Researcher: The target is a carboxymuconolactone decarboxylase-like domain-containing protein from Thalassospira, and the binder is a nanobody.

Target sequence: MSRFDVPKSSPKIFEAMLGLATSLEDSPQIPRVLRDLVECRVSQINGCSHCLRMHAKSHADHGGDAIKVTMLAVWRAAKGYDEAERAALDWAECLTEAVDQDRISQSYRKLVDHFEEDAISELTCIISTMNAWNRLGIAQHELA

Starting design: EVQLVESGGGLVQAGGSLRLSCVASGIDVEYSALAWYRQPPGNERDWVATIFREATFYADSVKGRFTVSRDNAKNTLYLQMNSLEPEDTATYYCWDFFNYIWGQGTLVTVSS

Predicted structure:
């Protein structure tokens, strides 16, 4: 059940959001499998079931290991994630949850061990954009 | 039921042109956000182009060569592909952002 419809009521804003999404598709510094995994984690935290389903399917379609999505909610304790994946997932959690500058600084220090500045910038935009899409989805739909 | 059906794929020589169609049912293409993606053999599915209302967006690799459009009366999305290169060889899919539905795909093979 839909409460309201952003594409219908705010078409110019939605157009701008589509432009951002397509820009992220066009210049990937972050491997697709990793991007999908991060987007799944952000969607889990924000409670957007529609977004989670979409990115889990994309992860599988791009050859991702299904166990990584299955175990994602407990990734900190699970085996099978490499250090770059762990750094990216930690970054995603830091930027999705309530702001804590000390935690963000600690997470960033791990991130620079695995990613160049351009990749960090892109990863941050991926996370920020996923948060925006998650919020629009859960606000518009009673069961999202 | 929302359904997307692609057609128009085939074998074409490098430098040639081809137009793909995606016929939609259960949605109104005029008010939908629709895209073309492609999956080269053995590779991941890549975004090609998106259309929403009057706005169009293109991947850098196809900009200037491909044009996305729609015909509202026929409820059909098009991809006009010009100056085709062997790297354009892929199965092409249309995608509906609102309903998260893929078509079945149509194969395009570009020979040198």
């Amino acid at each position: 059940m839909s409460r309201f419809d952003v594409p219908k009521s705010s078409p110019k804003i939605f157009e701008a959001m589509l432009g951002l999404a397509t820009s992220l598709e066009d210049s990937p510094q972050i491997p697709r499998v990793l991007r999908d995994l991060v987007e799944c984690r952000v969607s889990q935290i924000n409670g957007c079931s529609h977004c989670l389903r979409m990115h889990a399917k994309s992860h599988a379609d791009h050859g991702g290991d299904a166990i990584k999505v299955t175990m994602l909610a407990v990734w900190r304790a699970a085996k099978g994630y490499d250090e770059a994946e762990r750094a990216a997932l930690d970054w995603a959690e830091c930027l999705t949850e309530a702001v804590d500058q000390d935690r963000i600084s600690q997470s960033y220090r791990k991130l620079v061990d695995h990613f160049e500045e351009d990749a960090i910038s892109e990863l941050t935009c991926i996370i920020s954009t996923m948060n925006a899409w998650n919020r629009l989805g859960i606000a518009q739909h009673e069961l999202a | 039921e929302v359904q997307l059906v692609e057609s128009g794929g085939g074998l074409v020589q490098a430098g040639g042109s081809l137009r793909l169609s995606c016929v939609a049912s259960g949605i109104d293409v005029e008010y939908s956000a629709l895209a073309w993606y492609r999956q080269p053999p053995g590779n991941e599915r890549d975004w090609v182009a998106t259309i929403f209302r009057e706005a169009t967006f293109y991947a850098d690799s196809v900009k200037g060569r491909f044009t996305v459009s729609r015909d509202n009366a026929k409820n059909t999305l098009y991809l006009q592909m010009n100056s085709l290169e062997p790297e354009d060889t892929a199965t092409y899919y249309c995608w509906d952002f609102f309903n998260y539905i893929w078509g079945q795909g149509t194969l395009v093979t570009v020979s040198s």

How does the nanobody sit?

Modeller: It lies against a mostly helical surface. Numbering each chain sequentially, binder Ala33, Thr50, Phe52, Phe57, Phe97 and Phe98 cover the target stretch from Pro7 to Thr22. Framework Trp47 reaches target Thr22, Glu25 and Asp26, while CDR3 Tyr100 meets target His50 and Met54. All structures and outcomes here are computed predictions, with no experimental check.

Researcher: In CDR1, Ala33 rests against target Leu18. What does Ala33→Tyr do?

Modeller: The calculation disfavors it and finds no reliable placement for the binder. A tyrosine ring may be too bulky here. The starting design remains the template, the best so far, on which changes are made.

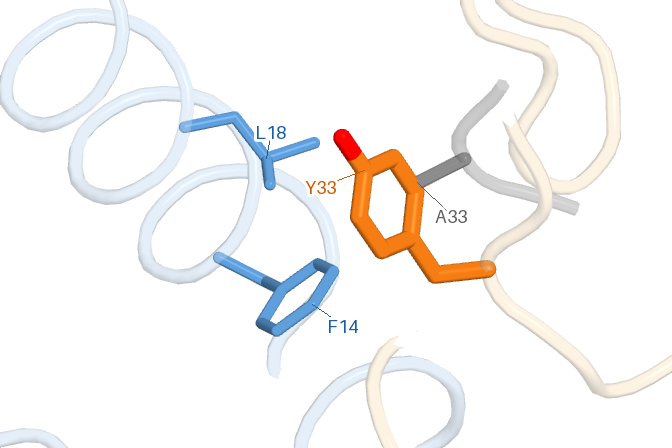
Ala33→Tyr beside target Phe14 and Leu18, with the old side chain gray, the new one orange and target residues blue. Here and below, any dashes link polar atoms that lie close in one sampled model; only those that persist from model to model count as bonds in the text.

Researcher: CDR2 Phe52 touches target Pro11, Phe14, Glu15 and Leu18. What about Ala33→Val + Phe52→Trp?

Modeller: The modelled interface improves greatly, and this becomes the template. Both positions keep their partners, with Val33 adding target Phe14 and Trp52 adding Pro7. Elsewhere, a few contacts go, but binder Tyr37 and Tyr100 gain hydrogen bonds to target Glu25 and Ser58, respectively. The larger side chains probably fill the hydrophobic patch better, though their contributions cannot be separated.

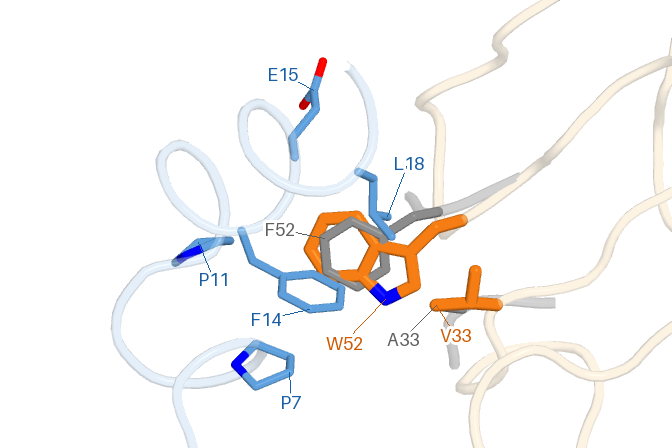
Ala33→Val + Phe52→Trp with target Pro7, Pro11, Phe14, Glu15 and Leu18.

Researcher: And Phe98→Ile, where CDR3 leans on target Phe14?

Modeller: It is strongly disfavored, leaving the binder without a dependable pose. Isoleucine is also hydrophobic, so the flat ring's shape and reach may be what matters.

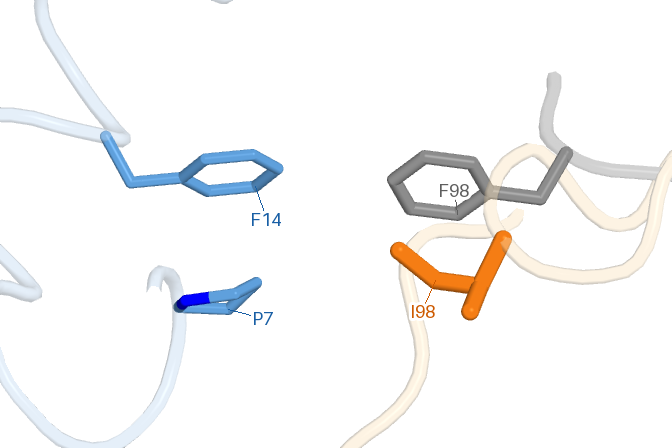
Phe98→Ile near target Pro7 and Phe14.

Researcher: CDR2 Phe57 lies across target Leu18, Gly19 and Thr22. How does Phe57→Arg fare?

Modeller: The modelled interface deteriorates sharply, and the pose becomes uncertain. Glycine leaves a shallow spot on a helix, which plausibly suits a ring better than a flexible, charged chain.

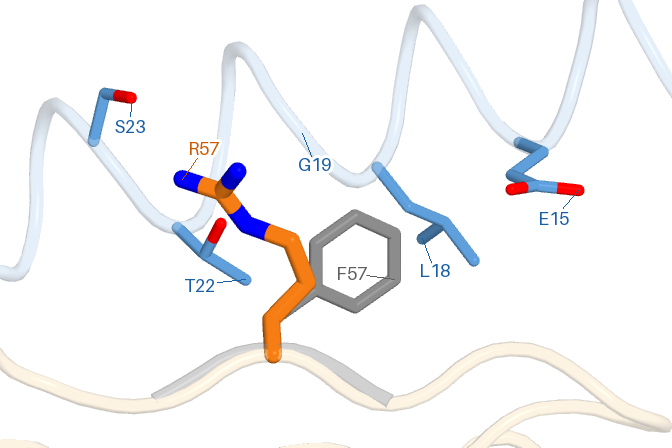
Phe57→Arg, overlaid on the template pose, with target Glu15, Leu18, Gly19, Thr22 and Ser23.

Researcher: Take Trp52→Ile + Phe57→Arg + Tyr100→Asp. The first two rings cover the patch around target Leu18, while Tyr100 touches target Lys57 and hydrogen-bonds to Ser58.

Modeller: The calculation heavily disfavors this design and cannot place it with confidence. Three aromatic side chains go at once, but Arg57 is damaging alone, so the other changes cannot be judged.

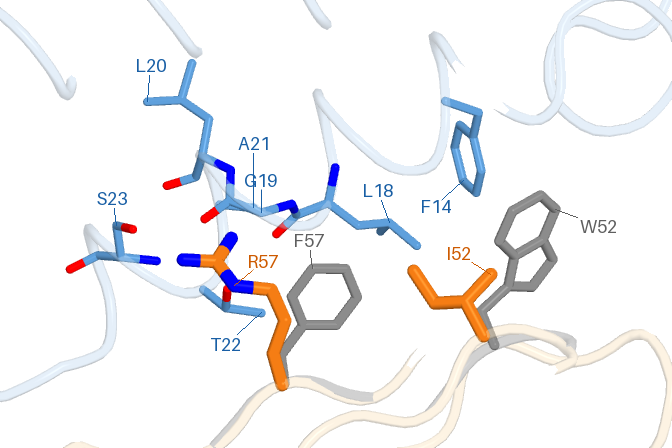
Trp52→Ile + Phe57→Arg, overlaid on the template pose, with target Phe14 and Leu18 through Ser23.

Researcher: Binder Tyr58 only grazes target Asp26. What happens with Tyr58→Phe?

Modeller: There is a large deterioration in the modelled interface. Phe58 makes no lasting target contact, and binder Phe97 loses target Leu18. The hydroxyl might support the local structure, but the contacts do not explain so large an effect.

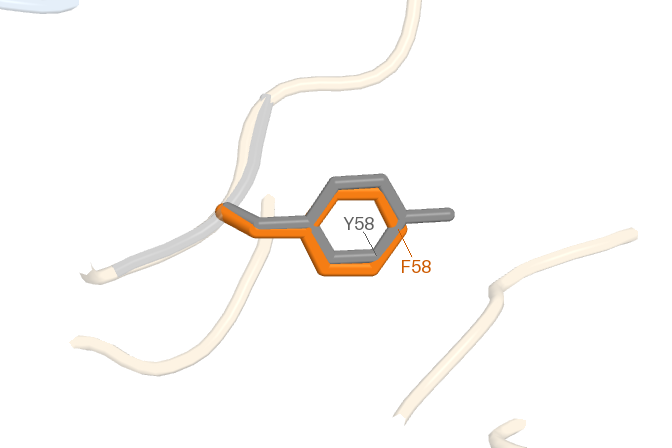
Tyr58→Phe, with the old binder overlaid on the new pose and no target residue close enough to draw.

Researcher: What about Val29→Ile, at a CDR1 position with no consistent target contact?

Modeller: It is favored by the calculation and joins the template. Ile29 also stays off the target, but binder Phe98 gains a backbone hydrogen bond to target His50. The extra bulk may act indirectly, by adjusting how the loops sit.

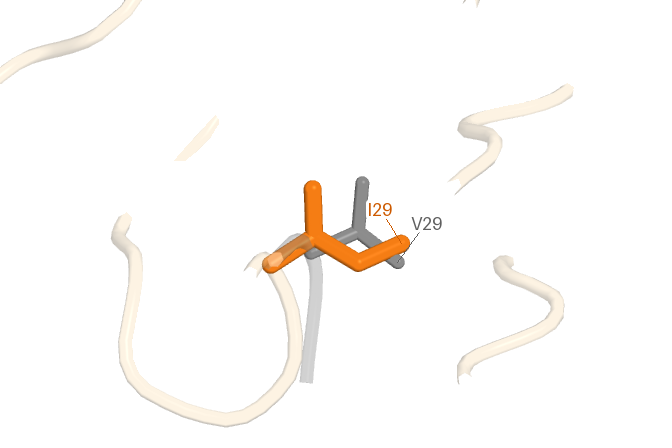
Val29→Ile, with no target residue within drawing range.

Researcher: Binder Val33 contacts target Phe14 and Leu18, Arg53 skims target Pro7, Lys8 and Pro11, and Ala55 meets target Glu15. How does Val33→Ala + Arg53→Tyr + Ala55→Glu do?

Modeller: It is strongly disfavored, and no trustworthy pose emerges. Shrinking Val33 may loosen the packing, and Glu55 may repel target Glu15, but neither effect is isolated.

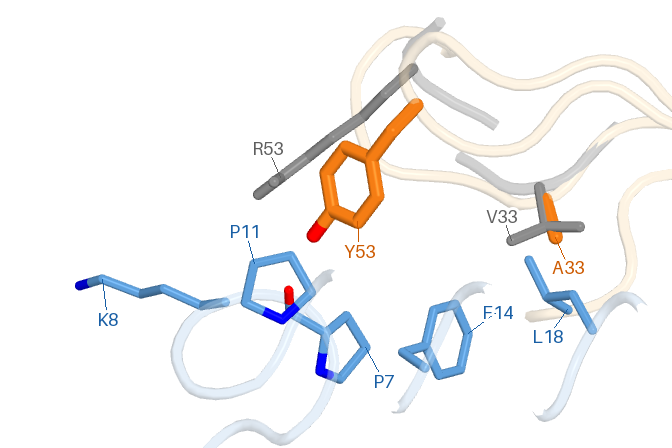
Val33→Ala + Arg53→Tyr, overlaid on the template pose, with target Pro7, Lys8, Pro11, Phe14 and Leu18.

Researcher: CDR2 Thr56 has no regular partner on the target. Does Thr56→Lys matter?

Modeller: The modelled interface is essentially unchanged. Lysine finds no partner either, which probably explains the tolerance. The template keeps Thr56.

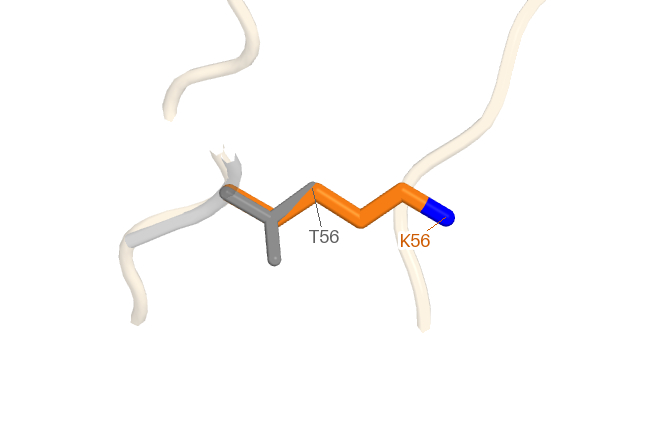
Thr56→Lys, with no target residue near enough to show.

Researcher: Consider Ser32→Ala + Thr56→Lys + Phe97→Met. Of these, only CDR3 Phe97 steadily touches the target, at Leu18 and Trp133.

Modeller: The modelled interface improves, and all three enter the template. Met97 keeps target Leu18 but gives up Trp133, while binder Tyr100 loses target Met54 and gains a hydrogen bond to Asp61. Flexible methionine may let CDR3 settle differently. Lys56 is neutral alone, which points toward Ala32, Met97 or the combination.

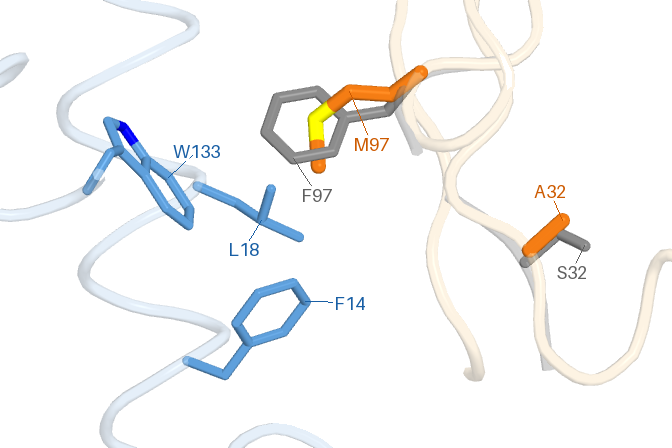
Ser32→Ala + Phe97→Met with target Phe14, Leu18 and Trp133.

Researcher: What does Phe57→Leu do at the contact with target Leu18, Gly19 and Thr22?

Modeller: The calculation disfavors it by a wide margin. The binder shifts, Leu57 only brushes target Glu15, Leu18 and Gly19, and binder Thr50 loses target Thr22. Being hydrophobic is apparently insufficient without the broad ring.

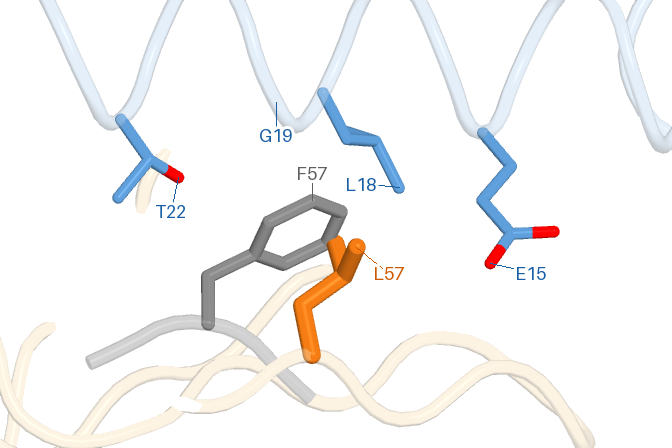
Phe57→Leu beside target Glu15, Leu18, Gly19 and Thr22.

Researcher: And Phe57→His, against those same target residues?

Modeller: The modelled interface deteriorates severely. His57 retains only target Thr22, although binder Tyr100 regains target Met54. A smaller, more polar ring seems unable to cover Leu18 and Gly19.

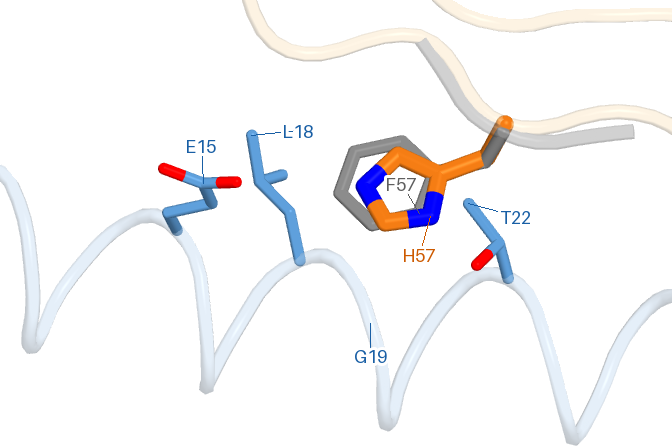
Phe57→His beside target Glu15, Leu18, Gly19 and Thr22.

Researcher: How about Val33→Ala + Arg53→Asn + Ala55→Ser? These again alter the contacts with target Phe14, Leu18 and Glu15, and the glancing ones around Lys8.

Modeller: This design is heavily disfavored, with no reliable pose. It adds no negative charge, so repulsion from Glu55 cannot account for both designs at these positions. Their shared loss of Val33 and Arg53 is a plausible cause, as is replacing the small Ala55.

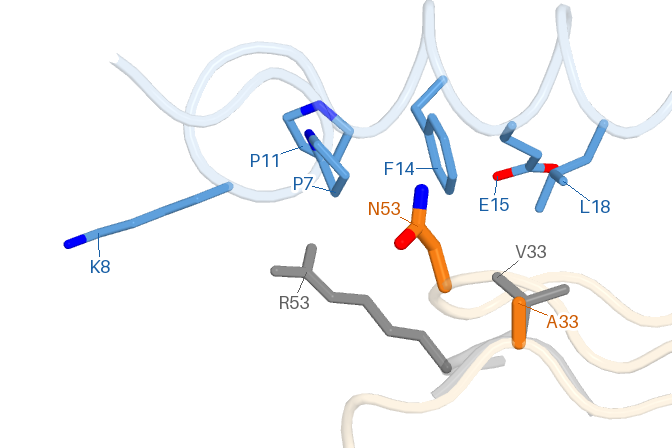
Val33→Ala + Arg53→Asn, overlaid on the template pose, with target Pro7, Lys8, Pro11, Phe14, Glu15 and Leu18.

Researcher: CDR2 Thr50 sits against target Thr22. What comes of Thr50→His?

Modeller: The calculation strongly disfavors it. The histidine still touches Thr22, so the contacts offer no explanation. Its ring might fit poorly in a space suited to threonine.

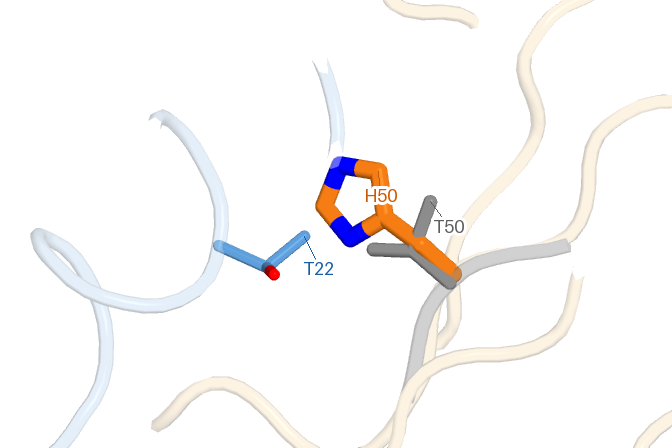
Thr50→His next to target Thr22.

Researcher: Binder Tyr100 now touches target Lys57 and hydrogen-bonds to Ser58 and Asp61, while Val33 and Phe57 share target Leu18. What about Val33→Tyr + Phe57→Lys + Tyr100→Trp?

Modeller: The modelled interface deteriorates greatly, and the binder's placement is unresolved. Tryptophan lacks tyrosine's hydroxyl, but the earlier results with Tyr33 and a positive charge at 57 suggest the other changes could be enough.

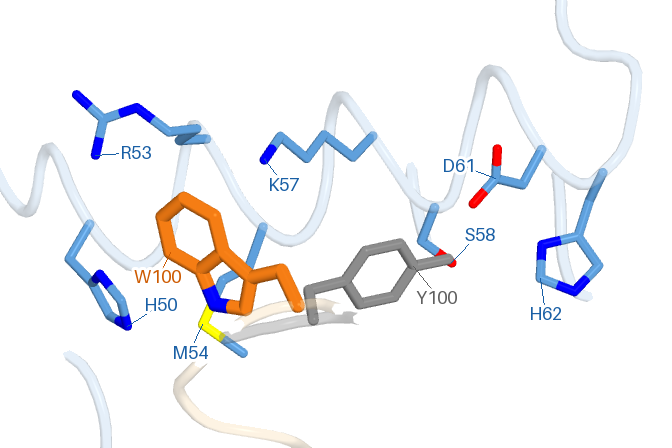
Tyr100→Trp, overlaid on the template pose, with target residues including Met54, Lys57, Ser58 and Asp61.

Researcher: And Thr50→Gln + Phe57→Val + Met97→Trp? Between them, the old residues cover target Leu18, Gly19 and Thr22.

Modeller: It is strongly disfavored, with no convincing pose. Losing the Phe57 ring is a likely contributor, and the larger side chains at 50 and 97 may add crowding.

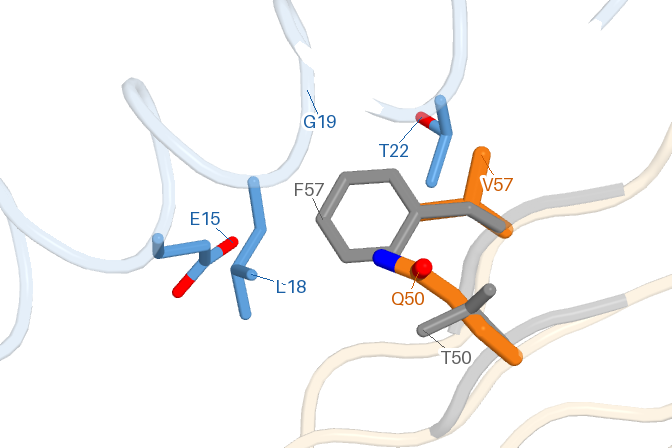
Thr50→Gln + Phe57→Val, overlaid on the template pose, with target Glu15, Leu18, Gly19 and Thr22.

Researcher: Binder Trp52 spans target Pro7, Pro11, Phe14, Glu15 and Leu18. Phe98 touches target Phe14 and has a backbone hydrogen bond to His50. How does Trp52→Tyr + Phe98→Asn fare?

Modeller: The modelled interface deteriorates sharply. Tyr52 hydrogen-bonds to the target's Pro7 backbone but loses Pro11, and Asn98 is left just grazing target His50. The new bond probably cannot replace the lost packing, which fits the result for Phe98→Ile, though either change could contribute.

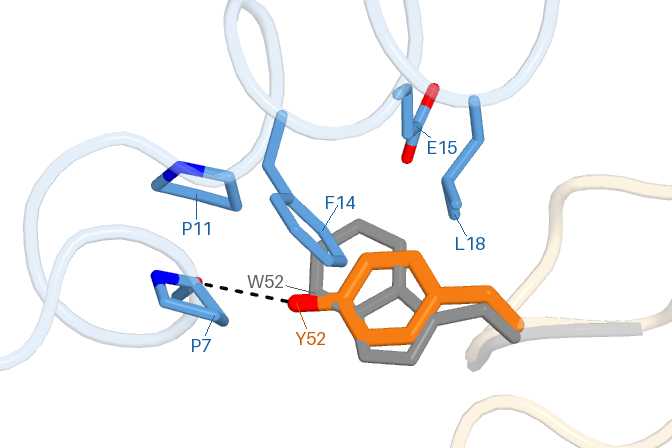
Trp52→Tyr with target Pro7, Pro11, Phe14, Glu15 and Leu18.

Researcher: What if Trp52→Gly removes the side chain from that patch altogether?

Modeller: It is disfavored, though less severely. Gly52 scarcely reaches target Glu15 and Leu18, but binder Arg53, Glu54 and Ala55 gain backbone hydrogen bonds to Glu15. A more flexible loop may partly offset the missing ring.

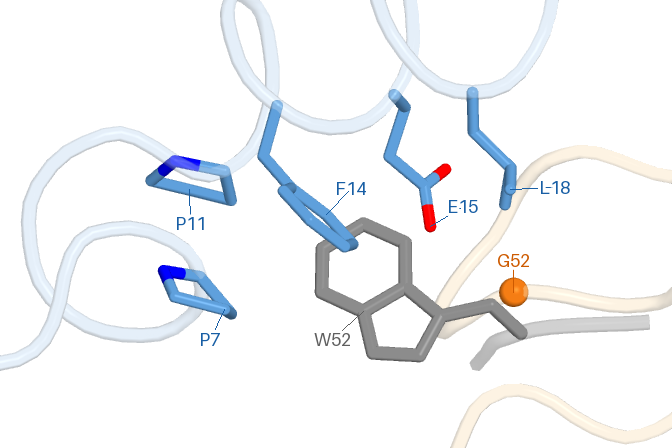
Trp52→Gly with target Pro7, Pro11, Phe14, Glu15 and Leu18.

Researcher: Which design comes out best overall?

Modeller: The template carrying Val29→Ile + Ser32→Ala + Ala33→Val + Phe52→Trp + Thr56→Lys + Phe97→Met. The calculation strongly favors it over the start and predicts its interface with confidence.

Final design: EVQLVESGGGLVQAGGSLRLSCVASGIDIEYAVLAWYRQPPGNERDWVATIWREAKFYADSVKGRFTVSRDNAKNTLYLQMNSLEPEDTATYYCWDMFNYIWGQGTLVTVSS

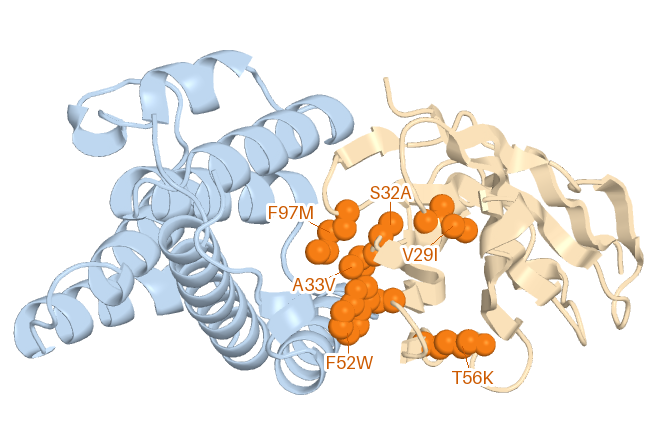
The whole final complex, with the target pale blue, the binder pale orange and side chains that differ from the start as orange spheres.

Researcher: So what does this target want from a binder?

Modeller: The predictions favor closely fitted hydrophobic cover around target Phe14 and Leu18: compact valine at binder position 33, broad tryptophan at 52, and phenylalanines at 57 and 98, with methionine accepted at 97. Around this core, the favored design keeps Trp47 and the small Thr50 against target Thr22. It also makes hydrogen bonds from Tyr37 to target Glu25 and from Tyr100 to target Ser58 and Asp61, although Tyr37, Trp47 and Tyr100 are never changed alone. Even with little or no direct contact, isoleucine is preferred at 29 and tyrosine at 58.

The predictions argue against tyrosine at 33, histidine at 50 and removing the rings at 52 or 98. Most consistently, they disfavor replacing Phe57, whether with a charged, aliphatic or smaller polar side chain.